# Reading side chains at a nanobody–toxin interface

The surface this nanobody covers is mostly helical, with a short strand along one edge, and it mixes aromatic and aliphatic side chains with several acidic ones. It belongs to a RelE/ParE family toxin from a toxin-antitoxin system of Campylobacter ureolyticus.

Target sequence: MIIYSSRFYKELENITAFILKDSQQRALKFSDELFLKIENIPNHPLAYPEYKDNEFIRKLIYKKYVIPFEILKDDIYILGIFKNNLWSK

Starting nanobody, the binder: QVQLQESGGGLVQPGGSLRLSCAASGDISGILIMGWYRQSPGKQRELVATITSSGRTSHVYSVKGRFTISRENAKNAWYLQMNSLKPEDTGVYYCHAWSLFSGESWGQGTQVTVSS

The predicted pose of the binder on its target:
Amino acid sequence: MIIYSSRFYKELENITAFILKDSQQRALKFSDELFLKIENIPNHPLAYPEYKDNEFIRKLIYKKYVIPFEILKDDIYILGIFKNNLWSK
Amino acid sequence: QVQLQESGGGLVQPGGSLRLSCAASGDISGILIMGWYRQSPGKQRELVATITSSGRTSHVYSVKGRFTISRENAKNAWYLQMNSLKPEDTGVYYCHAWSLFSGESWGQGTQVTVSS
């Protein structure tokens, strides 16, 4: 199961608000493609690289954004979404 | 903005069934993820189930085979069918949506009590 954190939703809201200033269609396309990429994580969760050499956190990269996630039992926890490398759990 | 209203909570015996409904109103065109959370006494709010705008569903392991999320696009509504209810399912159930235009929205919650 994919579990989206409140932090992810808030960070995504900030990113999409920025894209919306330019184009509603680009913001919709970005969000749709992002969710499709995230939904593929459970297919091969261990194929994703580790985040900052943390053995417990992996990352999906989509365009210029990093989506850190954890694997706990059969669940994928989506921890956030950010553009720089200052994210911390 | 998006407004969410839950209905269908109540008191039920163990093994019983309930169907929760969530109606969305306002600027609903941007809703891409819809779901149900619950908060049991003394615990943090936890995700129960999600359904995406593409129709993909996910359920937490503890409710698989017992609960089913669904949606009715014509009514801008989604549902949680809860079967084989256990006392552990007791809590406040919140509907939740994420919208491209307005971010997260939460309902006020509906109480579900599973007790003899």
């Amino acid at each position: 199961m994919i579990i989206y954190s409140s932090r992810f939703y808030k960070e995504l809201e900030n990113i999409t608000a920025f894209i919306l200033k330019d184009s509603q269609q680009r913001a919709l396309k970005f969000s749709d493609e992002l969710f499709l990429k995230i939904e593929n994580i459970p297919n091969h969760p261990l194929a994703y690289p580790e985040y900052k050499d943390n053995e417990f956190i992996r990352k999906l990269i989509y365009k210029k954004y990093v989506i850190p996630f954890e694997i706990l039992k059969d669940d994928i926890y989506i921890l956030g979404i950010f553009k720089n490398n200052l994210w911390s759990k | 903005q998006v407004q969410l209203q839950e209905s269908g909570g109540g008191l039920v015996q163990p093994g019983g069934s309930l169907r929760l409904s969530c109606a969305a109103s306002g600027d609903i065109s941007g809703i891409l993820i819809m779901g149900w959370y619950r908060q049991s006494p003394g615990k943090q709010r936890e995700l129960v189930a999600t359904i995406t705008s593409s129709g993909r569903t996910s359920h937490v392991y503890s409710v698989k085979g017992r609960f089913t999320i669904s949606r009715e696009n014509a009514k801008n509504a989604w549902y949680l069918q809860m079967n084989s209810l256990k006392p552990e399912d007791t809590g406040v159930y919140y509907c939740h949506a994420w919208s491209l235009f307005s971010g997260e929205s939460w309902g006020q919650g509906t109480q579900v009590t599973v007790s003899s």

All structures and binding outcomes here come from computation, not from measurement. Residues are numbered sequentially along each chain, without an antibody numbering scheme. Every substitution is in the binder, and each mutant is built on and compared with the running best, which at first is the starting design.

1. What does E104N do in CDR3? It ranks far worse. The binder's Glu104 lies against the target's Tyr9, and with asparagine there the model finds no reliable binding arrangement. Asparagine is both shorter and uncharged, so the loss could reflect reach, charge or both.

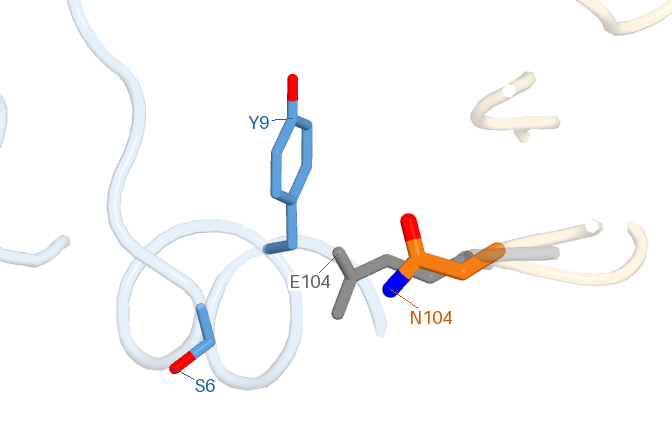
E104N near the target's Ser6 and Tyr9, with the old side chain in gray, the new one in orange and target residues in blue. Throughout, dashed lines are the polar contacts of just the one model drawn; the text follows the consensus of the predictions, so the two can differ.

2. How does G103S, one position earlier, fare? This substitution is predicted to be deleterious. The binder's Gly103 only grazes the target's Glu13, whereas serine rests against it. The added contact brings no benefit, perhaps because the loop needs glycine's small size or backbone freedom.

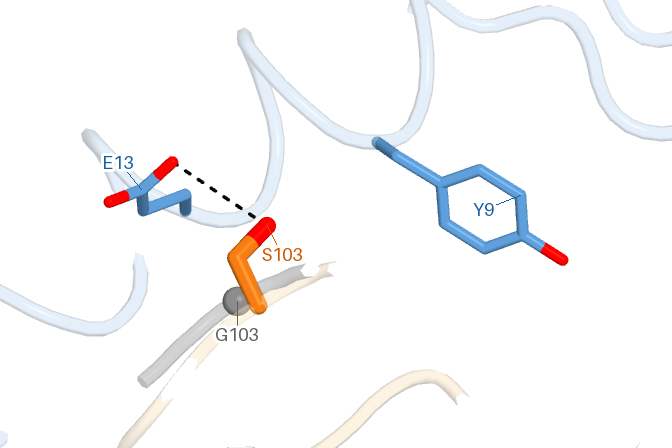
G103S with the target's Tyr9 and Glu13.

3. What happens when F101N replaces an aromatic ring in CDR3? The mutant ranks about the same, so phenylalanine stays. The binder's Phe101 covers the target's Leu20 and Gln24, while asparagine hardly reaches Leu20. Elsewhere, the binder's Ser53 gains a hydrogen bond to the target's Asp32. Either that compensates, or the ring contributes little.

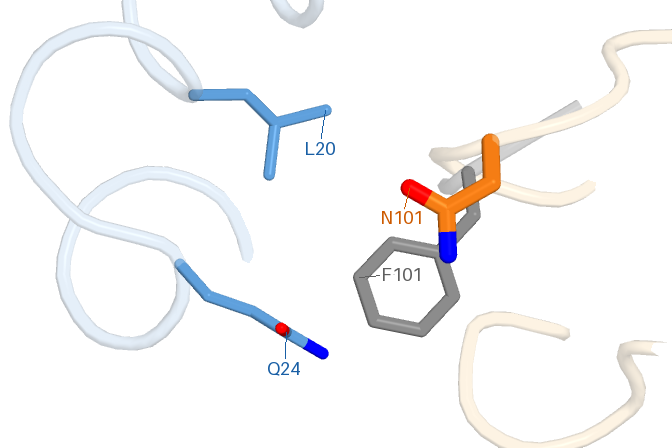
F101N with the target's Leu20 and Gln24.

4. Does swapping isomers with L100I matter? It ranks better and becomes the running best. Both side chains sit on the target's Thr16, Ala27 and Leu28, a largely nonpolar patch suited to an aliphatic residue. Isoleucine branches closer to the backbone and may fit differently, but the unchanged contacts do not explain the gain.

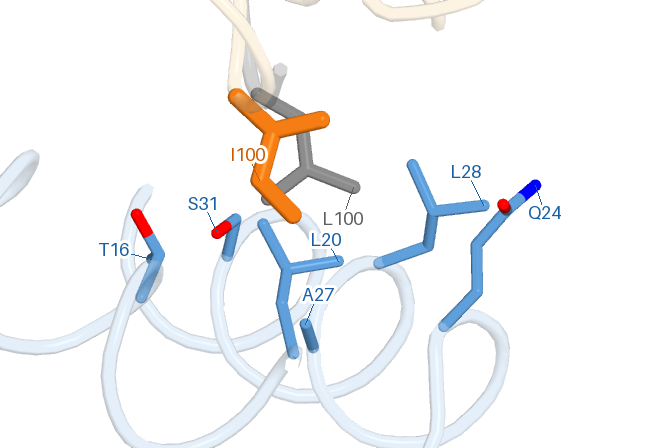
L100I among the target's Thr16, Leu20, Gln24, Ala27, Leu28 and Ser31.

5. What about T52I in CDR2? The change is predicted to be beneficial and is carried forward. Threonine only brushes the target's Glu39, but isoleucine nestles against Phe35, Leu36 and Glu39. Trading a hydroxyl for more hydrocarbon plausibly fills space over this hydrophobic stretch of helix. The binder's Arg56 also gains a hydrogen bond to the target's Asn40, and its Trp98 now contacts the target's Glu13.

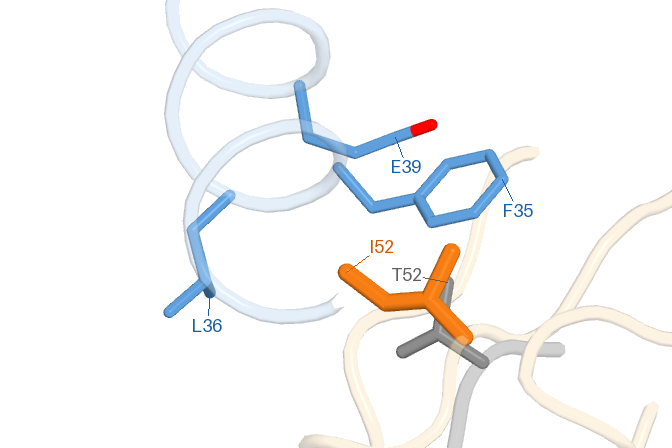
T52I with the target's Phe35, Leu36 and Glu39.

6. How does the pair R56L+G103V compare? It ranks far worse, and no dependable pose emerges. The binder's Arg56 had lain against the target's Glu39 and hydrogen-bonded to Asn40, polar partners that leucine cannot satisfy. Valine meanwhile puts a branched side chain where serine was already unfavorable. Either substitution could be responsible.

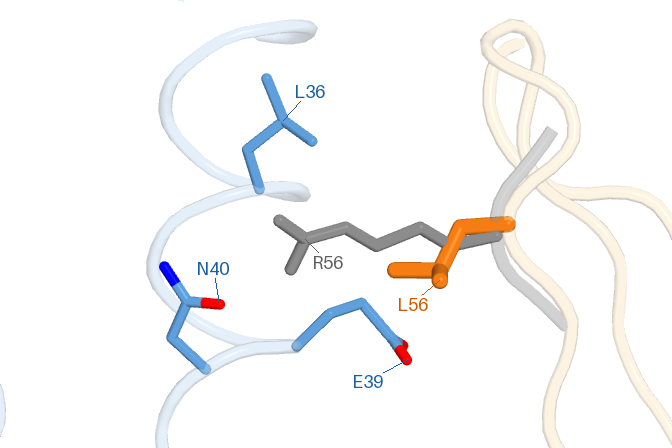
R56L, laid onto the earlier design's pose, with the target's Leu36, Glu39 and Asn40.

7. What does G103D do on its own? It is predicted to be strongly deleterious, leaving the complex without a trustworthy pose. Aspartate would bring a negative charge near the target's Glu13, which glycine just skims. Repulsion may therefore add to the cost of having a side chain here at all.

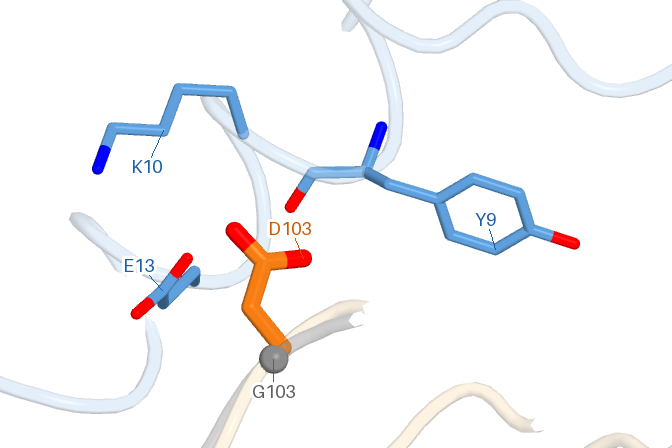
G103D, laid onto the earlier design's pose, with the target's Tyr9, Lys10 and Glu13.

8. How does a hydrophobic residue, E104L, do in place of glutamate? This mutant ranks far worse. Leucine still touches the target's Tyr9, but the binder's His96 loses contact with that residue and its Trp98 loses a hydrogen bond to the Tyr9 backbone. A new hydrogen bond from the binder's Ser58 to the target's Ile2 backbone does not make up for it. Since asparagine also did badly, glutamate may help organize CDR3 around Tyr9.

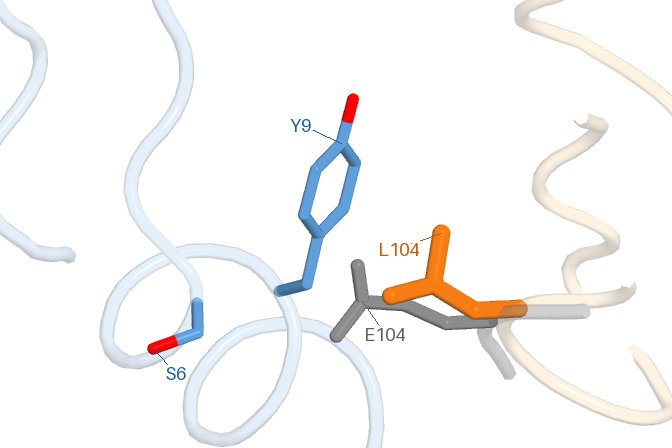
E104L with the target's Ser6 and Tyr9.

9. What comes of S58N+H59F in CDR2? The pair ranks better, and both substitutions join the running best. Asparagine keeps serine's contact with the target's Met1 and adds a hydrogen bond to the backbone of Ile2, a natural match between an amide and an exposed strand. Phenylalanine, like histidine before it, scarcely meets Met1. The binder's Leu32 also picks up the target's Leu28. The hydrogen bond is an attractive explanation, but neither substitution is tested alone.

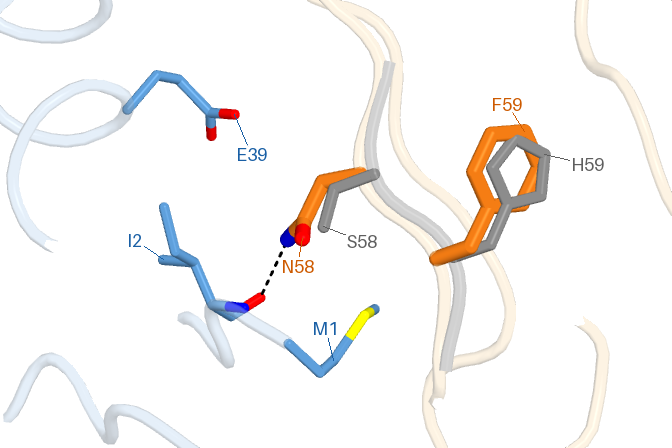
S58N+H59F with the target's Met1, Ile2 and Glu39.

10. And T50N+N58L, in the same region? Together they are predicted to be strongly deleterious. Leucine cannot make asparagine's side-chain hydrogen bond to the target's Ile2 and holds no stable contact. Position 50 trades a glancing touch on the target's Glu39 for one on Tyr4. Although the binder's Tyr61 reaches the target's Met1, its Leu32 leaves Leu28 and its hydrogen bonds to Asp32 and Asn40 disappear. This suggests a shifted interface, with the cause undivided between the substitutions.

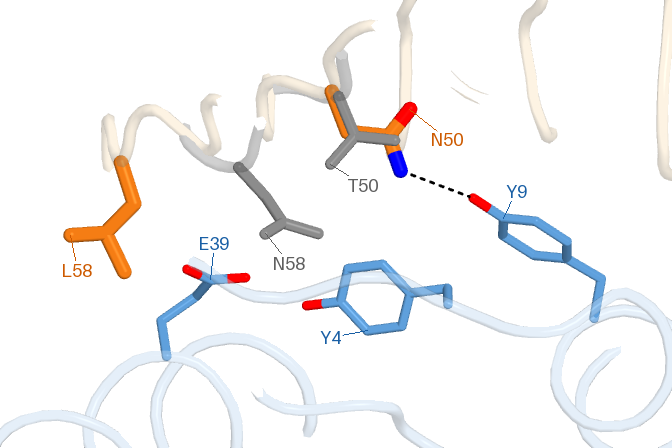
T50N+N58L, with the old binder laid onto the new pose, beside the target's Tyr4, Tyr9 and Glu39.

11. What is the effect of I52T+E104L? The combination ranks far worse. Threonine gives up isoleucine's packing on the target's Phe35 and Leu36, while Leu104 stays against Tyr9. The binder's Arg56 exchanges its hydrogen bond to the target's Asn40 for a salt bridge with Glu39, and CDR1 loses contacts with Leu28 and Tyr9. Both Thr52 and Leu104 were the poorer option in earlier comparisons, so both probably contribute.

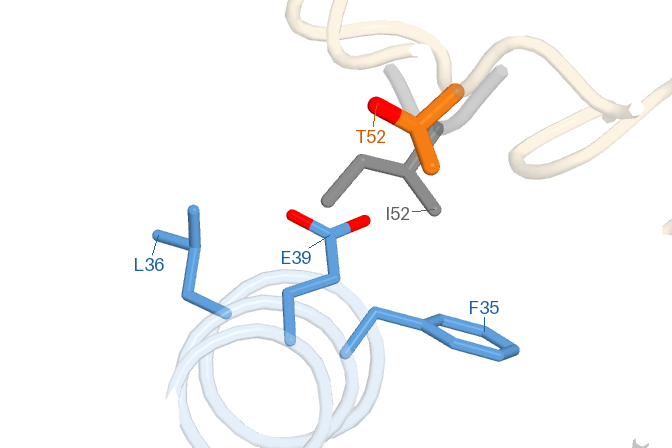
I52T with the target's Phe35, Leu36 and Glu39.

12. How does an imidazole ring, G103H, perform in CDR3? It ranks worse. Histidine leans on the target's Glu13 more fully than glycine does, yet the binder's Trp98 loses its hydrogen bond to the Tyr9 backbone, and its Leu32 and Ile33 let go of the target's Leu28 and Tyr9. Small, acidic and aromatic replacements have all lost ground, suggesting that glycine itself suits this loop.

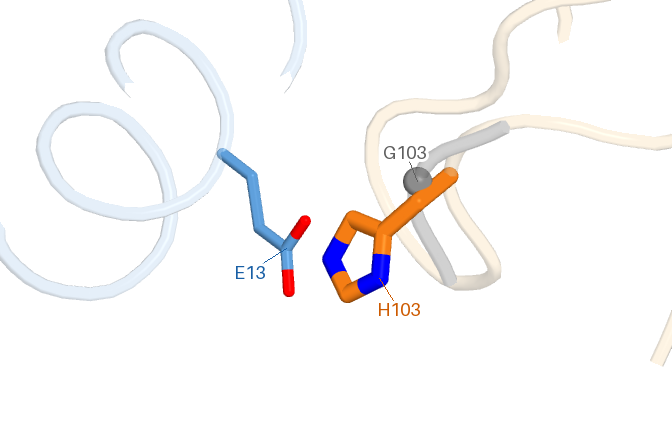
G103H with the target's Glu13.

13. What if I100L restores the original leucine? The reversal is predicted to be neutral, and isoleucine is retained. Leucine keeps the contacts with the target's Thr16, Ala27 and Leu28 and adds Leu20. Isoleucine's earlier advantage does not reappear, so it may depend on the rest of the design.

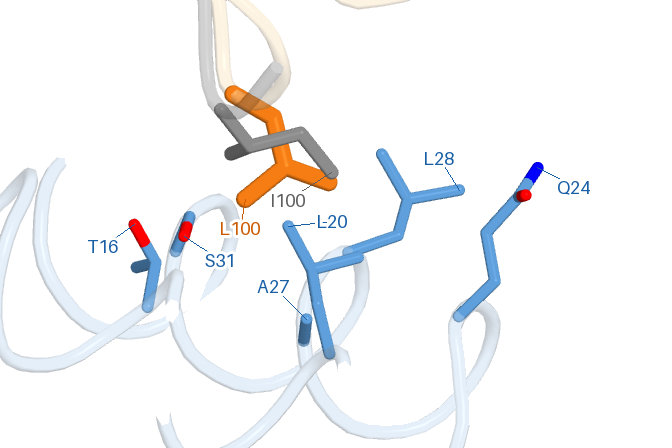
I100L among the target's Thr16, Leu20, Gln24, Ala27, Leu28 and Ser31.

14. How does I33E+S53Q, spanning CDR1 and CDR2, turn out? It ranks far worse. The binder's Ile33 sits among the target's Tyr4, Tyr9 and Phe35. Glutamate gains a hydrogen bond to Tyr9, but loses Tyr4 and brings charge into an aromatic cluster. The longer Gln53 drops serine's hydrogen bond to the target's Asp32. Burying a charge and losing that bond are both plausible costs, and this mutant cannot separate them.

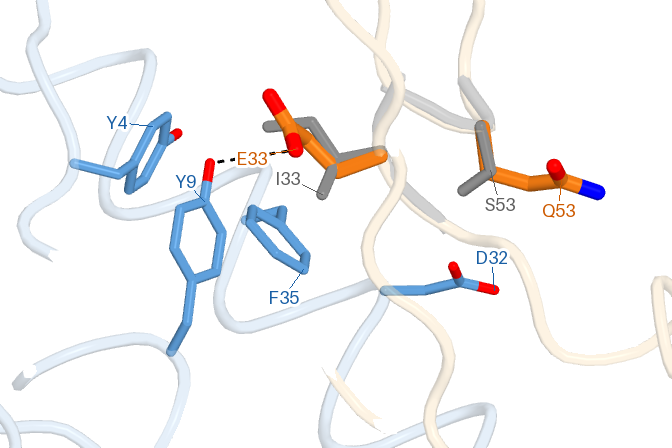
I33E+S53Q with the target's Tyr4, Tyr9, Asp32 and Phe35.

15. Where does L32F+N58A land? The prediction is that it is deleterious. Phenylalanine keeps leucine's contacts with the target's Leu28, Ser31 and Phe35 and extends to Asp32. Alanine forfeits the hydrogen bond to the target's Ile2 and only skirts Met1 and Glu39. The binder's Trp98 also loses its hydrogen bond to the target's Tyr9 and its contact with Glu13. Crowding by the ring, a looser hold on the strand, or both could account for this.

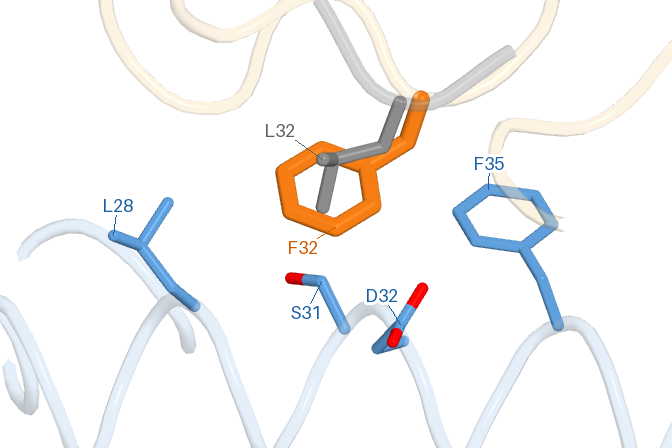
L32F with the target's Leu28, Ser31, Asp32 and Phe35.

16. Does the shape of the hydrophobe matter in I52M? Methionine ranks worse. It reaches the target's Phe35 and Glu39 but misses Leu36. The binder's Leu32, Ile33 and Ser53 also lose their interactions with the target's Leu28, Phe35 and Asp32, respectively. Taken with threonine's result, this suggests the site favors a compact, branched, fully nonpolar side chain.

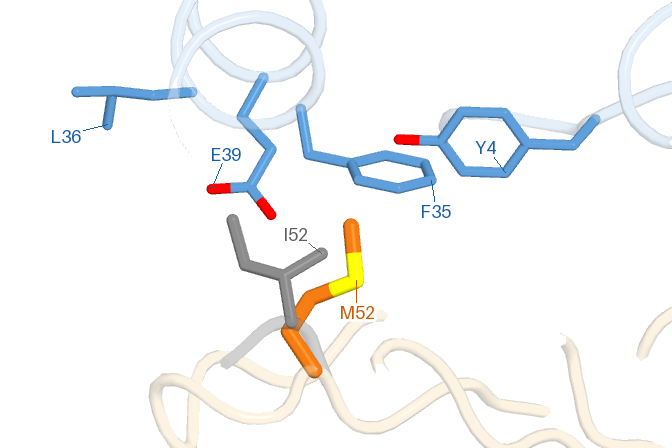
I52M with the target's Tyr4, Phe35, Leu36 and Glu39.

17. What does the extra hydroxyl of F101Y do? It is predicted to be neutral, and the running best is unchanged. Tyrosine preserves the ring's contacts with the target's Leu20 and Gln24 and adds a hydrogen bond to Gln24. That bond may be worth little if water could serve both partners equally well.

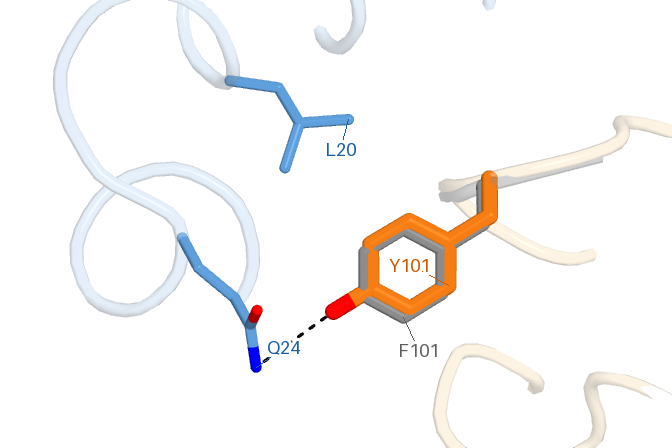
F101Y with the target's Leu20 and Gln24.

18. What follows from T57V in CDR2? It ranks level with the running best and is not adopted. Threonine and valine have similar shapes, and each makes only marginal contact with the target's Glu39. Exchanging a hydroxyl for a methyl seems to matter little so far from the target.

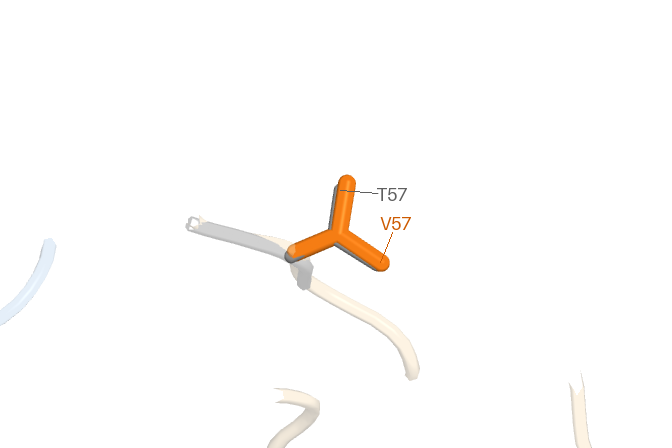
T57V, with no target residue close enough to be drawn.

19. How is a charge received with F101E? The substitution is predicted to be neutral, so Phe101 remains. Glutamate gives up the ring's packing but hydrogen-bonds to the target's Gln24, while the binder's Ile100 takes up contact with Leu20. With asparagine, tyrosine and glutamate all tolerated, this position appears permissive.

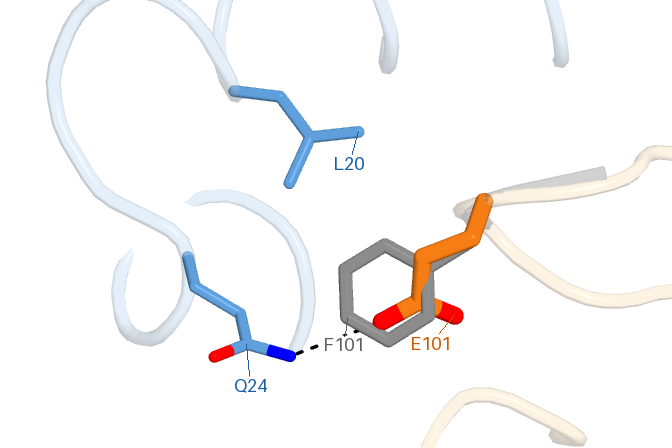
F101E with the target's Leu20 and Gln24.

The best design overall is mutant 9, which carries T52I+S58N+H59F+L100I. It ranks far better than the starting nanobody, and its interface is predicted with confidence.

Final sequence: QVQLQESGGGLVQPGGSLRLSCAASGDISGILIMGWYRQSPGKQRELVATIISSGRTNFVYSVKGRFTISRENAKNAWYLQMNSLKPEDTGVYYCHAWSIFSGESWGQGTQVTVSS

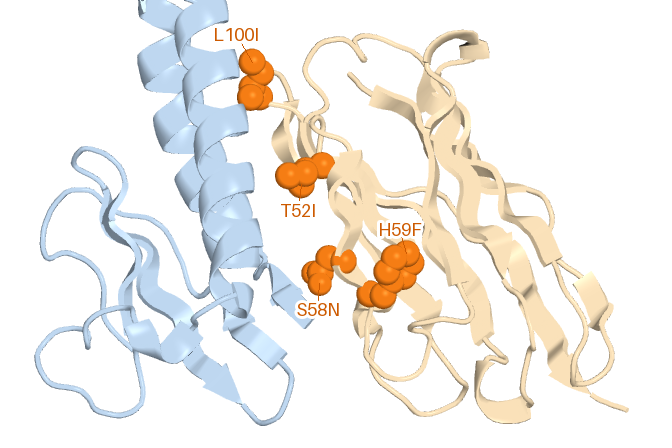
The whole final complex, with the target in pale blue, the binder in pale orange and the side chains that differ from the start as orange spheres.

What does this target want from a binder? The predictions favor nonpolar packing around its Tyr9 and Phe35. In the final model, the binder's Trp98 touches both and hydrogen-bonds to the Tyr9 backbone, supported by Leu32, Ile33 and His96. Isoleucine is the preferred residue at binder position 52, over the target's Phe35 and Leu36. Either isoleucine or leucine suits position 100, over Thr16, Ala27 and Leu28.

Around that core, the predictions favor keeping the binder's Ser53, Arg56 and Asn58, which hydrogen-bond to the target's Asp32, Asn40 and Ile2 backbone, although the evidence for each comes from paired substitutions. The binder's Gly103 and Glu104 are best left alone despite their modest contacts, while positions 57 and 101 accept the changes tried.

The predictions argue against a side chain at binder position 103, especially an acidic one, against threonine or methionine at 52 and, less certainly, against a charge at 33. An extra contact is no guarantee of better predicted binding, particularly when it comes at the expense of the interactions around the target's Tyr9.